A nanobody against a SHOCT domain-containing protein

The target was a SHOCT domain-containing protein from Chloroflexota, possibly a single domain of it: MPVGRRYRRRRFLIGGATMLLIGGAAYKLGQNSVKQVEDHTGKPADQLSEQELEAAMDELGIQEEEITNADMAAIEAEAVDASDPSQQAEPDYIAELEKLADLVDKGIITQEEFEAKKKSLLGL

The starting nanobody, numbered sequentially along its chain, was: QVQLQESGGGLVQAGGSLRLSCAASGRISNTRLYGWFRQAPGKEREFVAAINTKGGSTYDADSVKGRFAISRDNAKNTVYLQMNSLKPEDTAVYYCAARRSGGFSTDPDDYAYWGQGTQVTVSS

Structure prediction before any mutation:
Amino acid sequence: MPVGRRYRRRRFLIGGATMLLIGGAAYKLGQNSVKQVEDHTGKPADQLSEQELEAAMDELGIQEEEITNADMAAIEAEAVDASDPSQQAEPDYIAELEKLADLVDKGIITQEEFEAKKKSLLGL
Amino acid sequence: QVQLQESGGGLVQAGGSLRLSCAASGRISNTRLYGWFRQAPGKEREFVAAINTKGGSTYDADSVKGRFAISRDNAKNTVYLQMNSLKPEDTAVYYCAARRSGGFSTDPDDYAYWGQGTQVTVSS
Repeated sequence: MPVGRRYRRRRFLIGGATMLLIGGAAYKLGQNSVKQVEDHTGKPADQLSEQELEAAMDELGIQEEEITNADMAAIEAEAVDASDPSQQAEPDYIAELEKLADLVDKGIITQEEFEAKKKSLLGL
Repeated sequence: QVQLQESGGGLVQAGGSLRLSCAASGRISNTRLYGWFRQAPGKEREFVAAINTKGGSTYDADSVKGRFAISRDNAKNTVYLQMNSLKPEDTAVYYCAARRSGGFSTDPDDYAYWGQGTQVTVSS
């Protein structure tokens, strides 16, 4: 199964509703709907699997609210770069580039060597 | 397990309209979100629109909002993309895709099932 996005937060308020980021996907629910789900399952909504959340919503007759373009922009702002460890987006990739840039500044490697390493680090 | 078949593509003049269809068959109870993606030559596959099979919630990409509309015929297990006011920039292969869960995602990697695509060509 492909690994989805990682998010800094799995739950946040937006426009009077709650955005739940579960399994890399987004669910927008009204505040009363979130409470119903949590009362029904006995768990915080952001700790449910997609299957658990959807089963509760089905049983309770809850429908998602429309996700607007502003909502999608907020969701994107919560994303960690599409690098989990296999993609190396935030911690290792940035730190490694900073090290390489420092080496260029110190004259230890050339700009050409830096570009070659950068391509290798990005995986082409 | 789930087969998706697109139809309705073709050649159309700018300003014209087309309606794409995506027929779903197989274990369709395993699908809760349908999406349309497109890929122009030399570009990455791009999200166009999605529809949740429960409640019919939709989301359209900014580039097509107001011009394209996704819809679903519950009785026929068919998803449609109505494309109006077509522009040459809409020229692409259009793909139907589906997720097992109903959470919204614009990431192709989150979609489990894919059709083979239908070509849309918009002439100026």

All structures and outcomes here were computed rather than measured, with each effect judged by comparing predicted interfaces.

Round 1. The replacement S105->V, in the binder's CDR3, ranked lower than the starting design. The serine had only grazed G24 of the target. The valine made no consistent contact, and the nanobody settled into a different pose. Valine trades a hydroxyl for a branched, greasy side chain that may have suited the loop less well, but so faint an original contact does not explain the drop. The starting design remained the template.

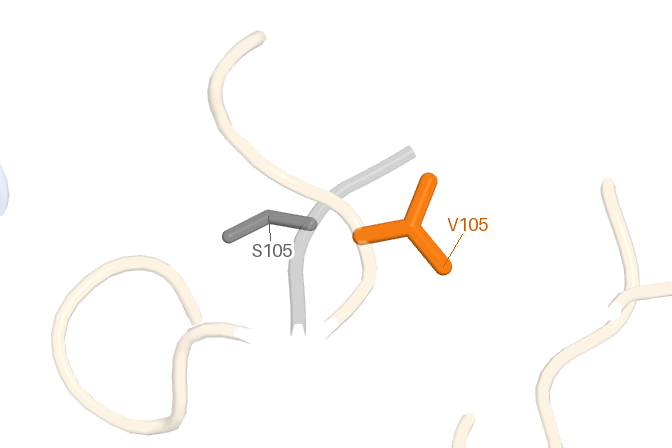
S105->V, with the old binder laid onto the new pose and no target residue near enough to draw; in the close-ups the old side chain is gray, the new one orange and target residues blue. Here and below, any dashes link polar atoms that lie close in one sampled model; the text goes by what most predictions agree on, which may be fewer bonds.

Round 2. G103->Y, also in CDR3, ranked far lower and was discarded. The glycine had hydrogen-bonded through its backbone to the target's Y27, beside a backbone pairing between binder F104 and target A26. With tyrosine there, the nanobody could not be placed reliably. Glycine lets a main chain approach closely and adopt angles that other residues find costly, so a large ring probably interfered with the way this loop lay against the target's strand.

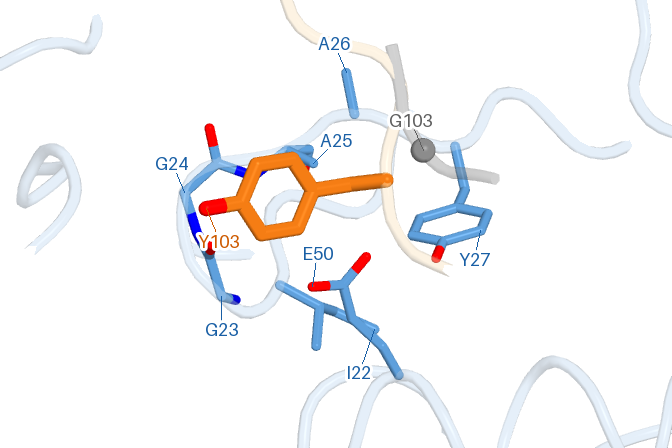
G103->Y laid onto the earlier design's pose, with target residues I22 through Y27 and E50.

Round 3. With S57->Y in CDR2, the design ranked higher. The serine had hardly reached the target's E64, whereas the tyrosine lay against E65 and E66 in the same target loop. Glutamates have methylene groups behind their charged tips, and a ring resting on these plausibly covered surface that serine was too short to use. Elsewhere, binder S105 came to rest on target A25, while binder D62 lost its hydrogen bond to target N69. This variant became the template.

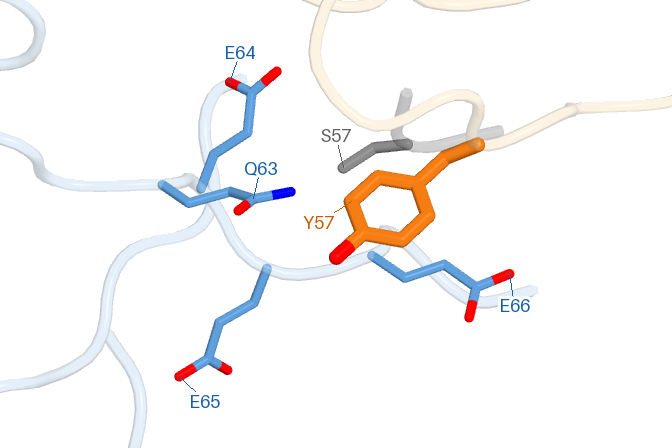
S57->Y beside target residues Q63, E64, E65 and E66.

Round 4. Lengthening an acidic side chain in CDR3, D107->E, gave a design that ranked lower than the template. The aspartate had been at the margin of the target's G4 and R5. The glutamate reached R5, lay along it and formed a salt bridge, but the pose shifted as well. An exposed ion pair competes with water and may be worth little, perhaps too little here to offset the movement. The replacement was dropped.

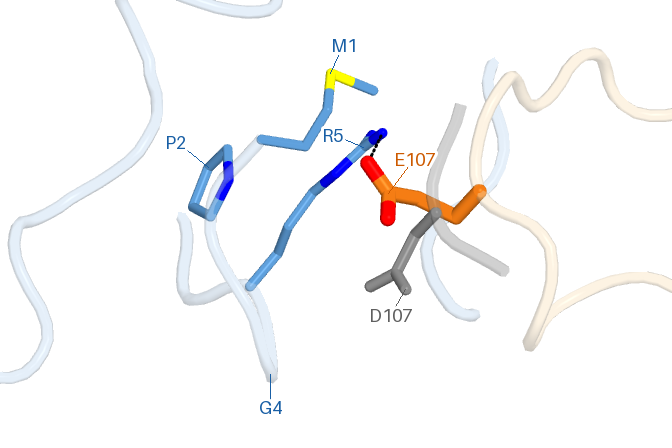
D107->E with target residues M1, P2, G4 and R5.

Round 5. S105->R ranked far below the template and was not kept. The binder's serine had by now been resting against target A25, and with arginine in its place no trustworthy pose emerged. Taken with the valine of round 1, this suggested that the position needed a small side chain, presumably because it sat close to the target's strand, where extra bulk could disturb the neighboring backbone pairing.

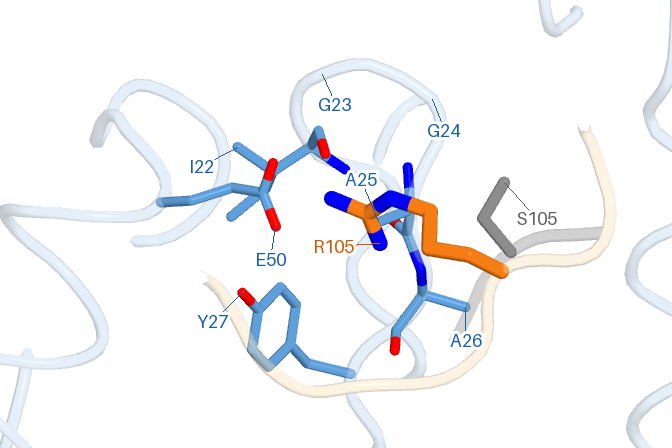
S105->R laid onto the earlier design's pose, with target residues I22 through Y27 and E50.

Round 6. The CDR3 replacement D110->G also ranked far lower. The aspartate had only brushed the target's G23 and G24, and the glycine had no steady partner. The pose moved, however, and two distant binder residues lost their hold, Y59 on target I67 and F104 on target M72. The aspartate's own contacts were too slight to account for this. It may have helped to shape CDR3, which a flexible glycine would have loosened. The template kept D110.

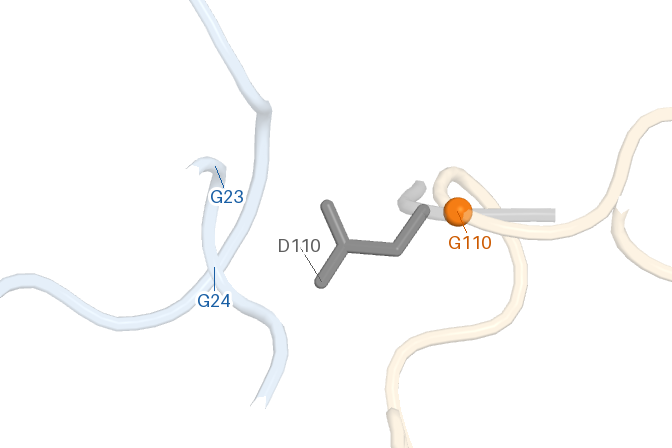
D110->G near target residues G23 and G24.

Round 7. R100->P, in CDR3, left the ranking essentially unchanged. Arginine and proline alike made only glancing contact with the target's E54. Despite its positive charge near an acidic helix, the arginine apparently contributed little, and the loop seemed able to accept proline's constrained backbone. With nothing gained, the template stayed as it was.

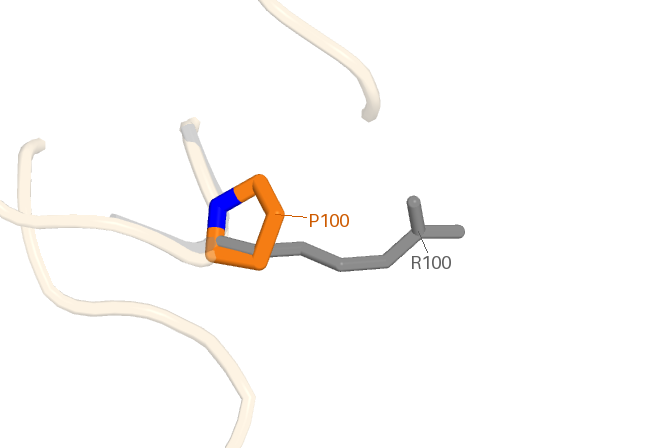
R100->P, with no target residue close enough to be drawn.

Round 8. G103->Y was tried again, now on the template carrying Y57, and it ranked lower. The glycine's backbone hydrogen bond to target Y27 disappeared as the nanobody took up a different pose. There the tyrosine lay against the target's N69, M72, A73, E76 and F114, with a backbone hydrogen bond to N69 and another hydrogen bond to K118. These many contacts belonged to a less favorable arrangement overall. As in round 2, the likely reading was that the original pose had no room for the ring, and the glycine was retained.

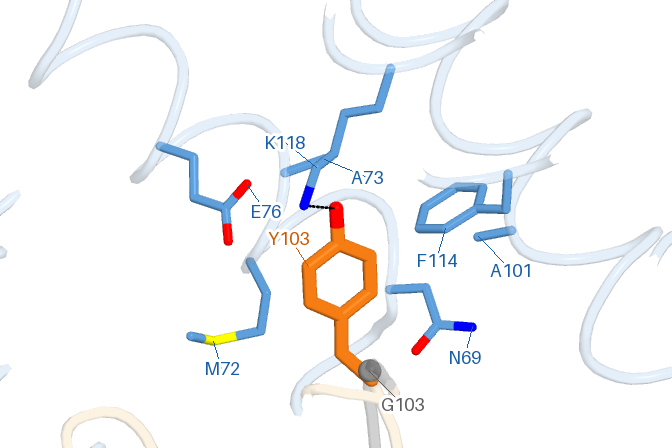
G103->Y, with the old binder laid onto the new pose, among target residues N69, M72, A73, E76, A101, F114 and K118.

Round 9. Y57->M in CDR2 ranked lower, so the tyrosine stayed. Methionine still lay against the target's E65 and E66 and added E64. However, binder N52 lost its hydrogen bond to that same E64, binder Y59 left target I67, and binder F104 left target M72. A flexible chain could evidently cover this loop, but the rigid, flat ring may have done more to keep the surrounding contacts aligned.

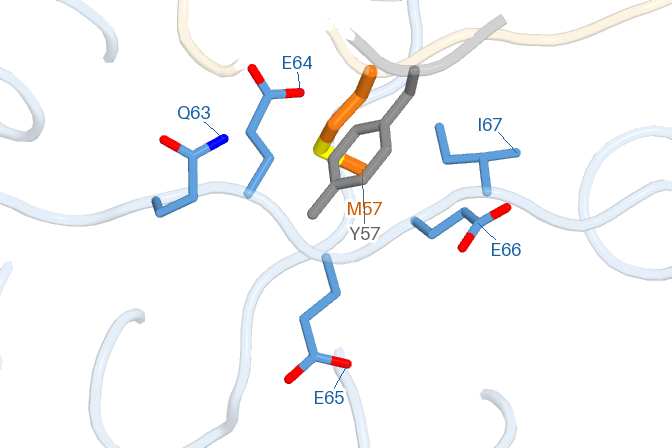
Y57->M alongside target residues Q63 through I67.

Round 10. Placing an acid in CDR3 with T106->D sent the design far down the ranking. The threonine had been just within reach of the target's R5 and E76, and the aspartate engaged neither consistently. The pose shifted, and the binder lost the packing of R32 against target E54, the hydrogen bond from N52 to target E64, and the contact of Y59 with target I67. Repulsion from E76, on an already acidic face, was a plausible cause. The replacement was not carried forward.

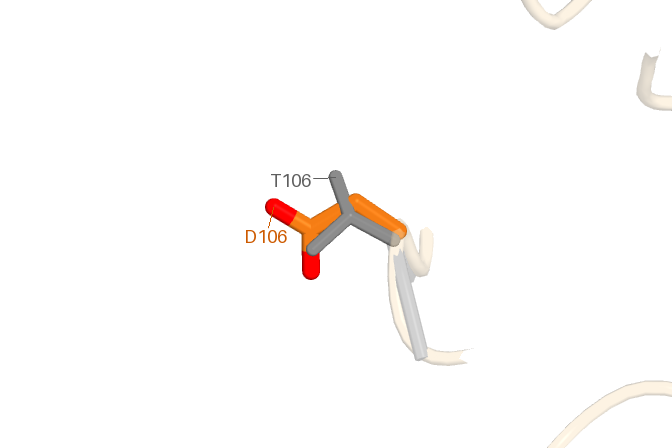
T106->D, with the old binder laid onto the new pose and no target residue near enough to show.

Round 11. F104->W, a larger aromatic in CDR3, ranked lower than the template. The phenylalanine had paired its backbone with target A26 and set its ring against target I67 and M72. Tryptophan preserved the pairing and the I67 contact, but leaned on A26 rather than M72. Binder Y59 and D62 gained contacts with target N69, while binder Y57 came off target E65 and binder S105 off target A25. The bigger ring seemed to rearrange the interface without improving the fit, and phenylalanine was kept.

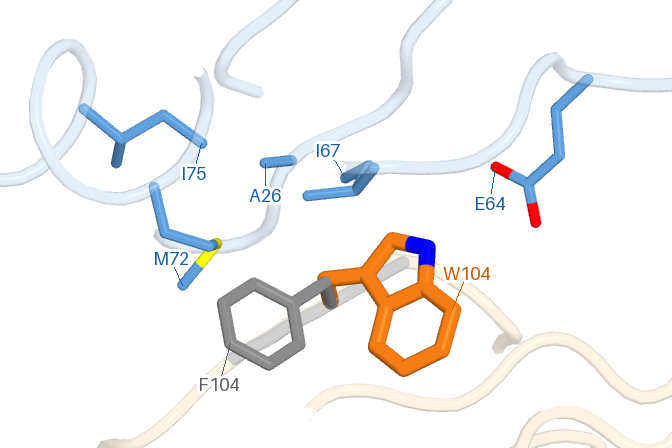
F104->W with target residues A26, E64, I67, M72 and I75.

Round 12. With T106->K in CDR3, the design ranked higher. Where threonine had only skimmed the target's R5 and E76, lysine formed a salt bridge with E76. Binder Y59 also gained packing against target T68 and N69, and the backbone of framework residue D60 hydrogen-bonded to that N69. Set beside the aspartate of round 10, this pointed to charge as the deciding property, with lysine's length probably helping it reach the helix. The variant, carrying both Y57 and K106, became the template.

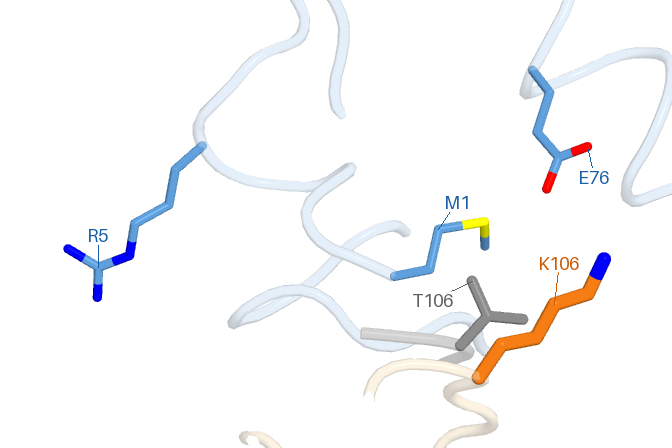
T106->K with target residues M1, R5 and E76.

Round 13. In CDR1, R32->Y ranked far lower and was set aside. The arginine had lain against the target's E54 and formed salt bridges with both E54 and D58, which sit one helical turn apart. The tyrosine variant gave no dependable pose. Tyrosine offers bulk and a hydroxyl but no positive charge, so the loss of those ion pairs most likely removed an anchor of the interface.

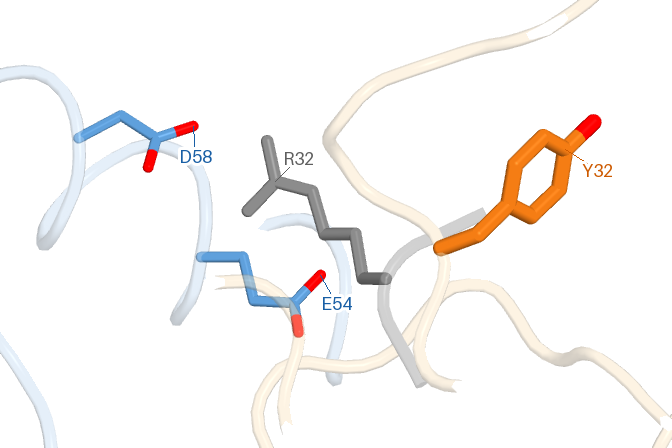
R32->Y laid onto the earlier design's pose, with target residues E54 and D58.

Round 14. A further tyrosine in CDR2, T58->Y, ranked lower. The threonine had scarcely met the target's E66 and I67. The new ring spread over target I67, T68, N69 and M72, the patch already used by binder Y59, which in turn lost I67. Binder F104 gained contact with I67, but binder K54 lost its hydrogen bond to the backbone of target I62, and binder Y57 slipped off target E65. The added ring appeared to compete with its neighbors for occupied surface, and the template kept T58.

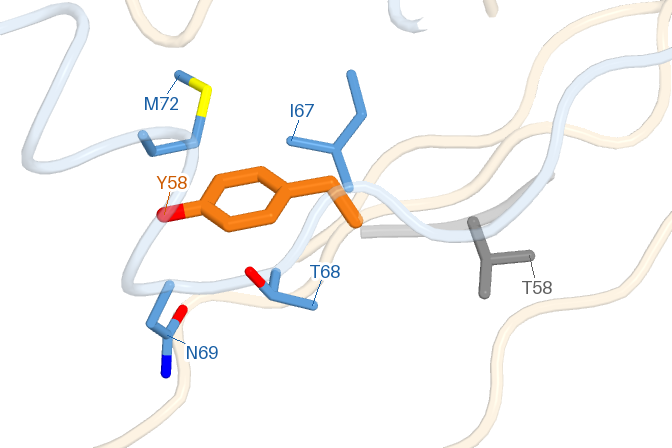
T58->Y, with the old binder laid onto the new pose, by target residues I67, T68, N69 and M72.

Round 15. Y59->P, in CDR2, ranked far below the template and was rejected. The tyrosine had covered the target's I67, T68, N69 and M72 and hydrogen-bonded to N69. With proline, no convincing complex was predicted. Proline removed the aromatic ring and also the backbone NH, which could have distorted the binder's own strand, and this round could not separate the two effects.

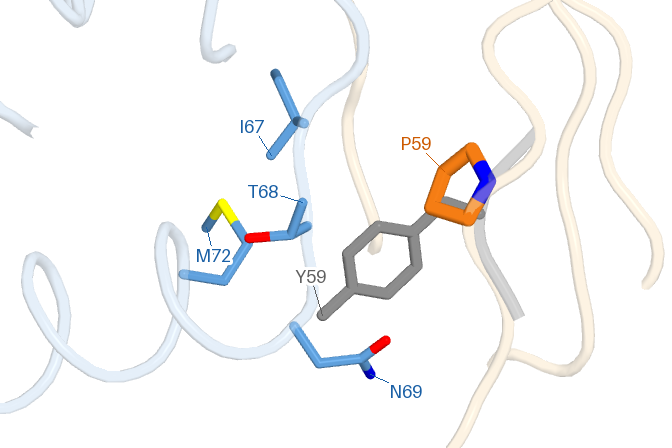
Y59->P laid onto the earlier design's pose, with target residues I67, T68, N69 and M72.

The best design was the template from round 12, with S57->Y and T106->K. It ranked far higher than the start, and its interface was predicted with confidence: QVQLQESGGGLVQAGGSLRLSCAASGRISNTRLYGWFRQAPGKEREFVAAINTKGGYTYDADSVKGRFAISRDNAKNTVYLQMNSLKPEDTAVYYCAARRSGGFSKDPDDYAYWGQGTQVTVSS

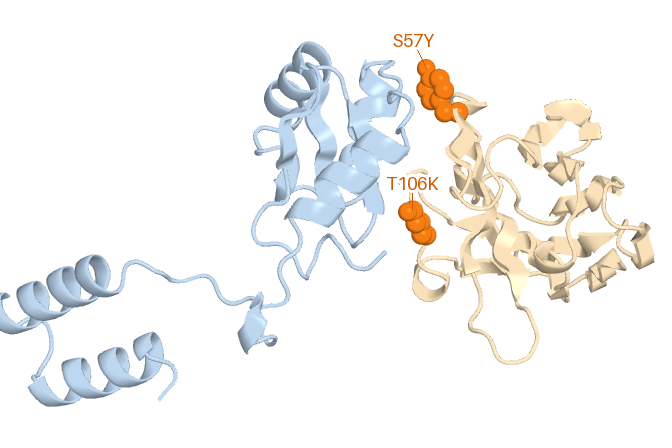
The final complex, with the target in pale blue, the binder in pale orange and the side chains that differ from the start as orange spheres.

The predictions favor a binder that meets this target's acidic helices with long, positively charged side chains. In the final model, binder R32 paired with target E54 and D58, binder K54 with D58, binder R99 with target E50, and binder K106 with target E76. Of these, positions 32 and 106 were tested directly. A positive charge that reached no partner, as at binder position 100, appeared dispensable.

Along the target's stretch from E64 to M72, the predictions favor aromatic rings of the right size and spacing: binder Y57 on target E65 and E66, Y59 across I67, T68, N69 and M72, and F104 on M72. Hydrogen bonds from binder N52 to target E64, and from framework residues D60, D62 and K65 to target N69, surrounded these rings, though those positions were never varied. Against the target's strand at A25 to Y27, the preference is for close backbone contact through binder G103 and F104, with a small residue such as serine at 105 and the aspartate kept at 110.

The changes to avoid in the binder, on these predictions, are bulk at 103 or 105, an acid at 106, and loss of the charge at 32 or the tyrosine at 59. Methionine at 57, an extra ring at 58, a larger ring at 104 and a longer acid at 107 were also disfavored, since each made new contacts while displacing others or shifting the pose.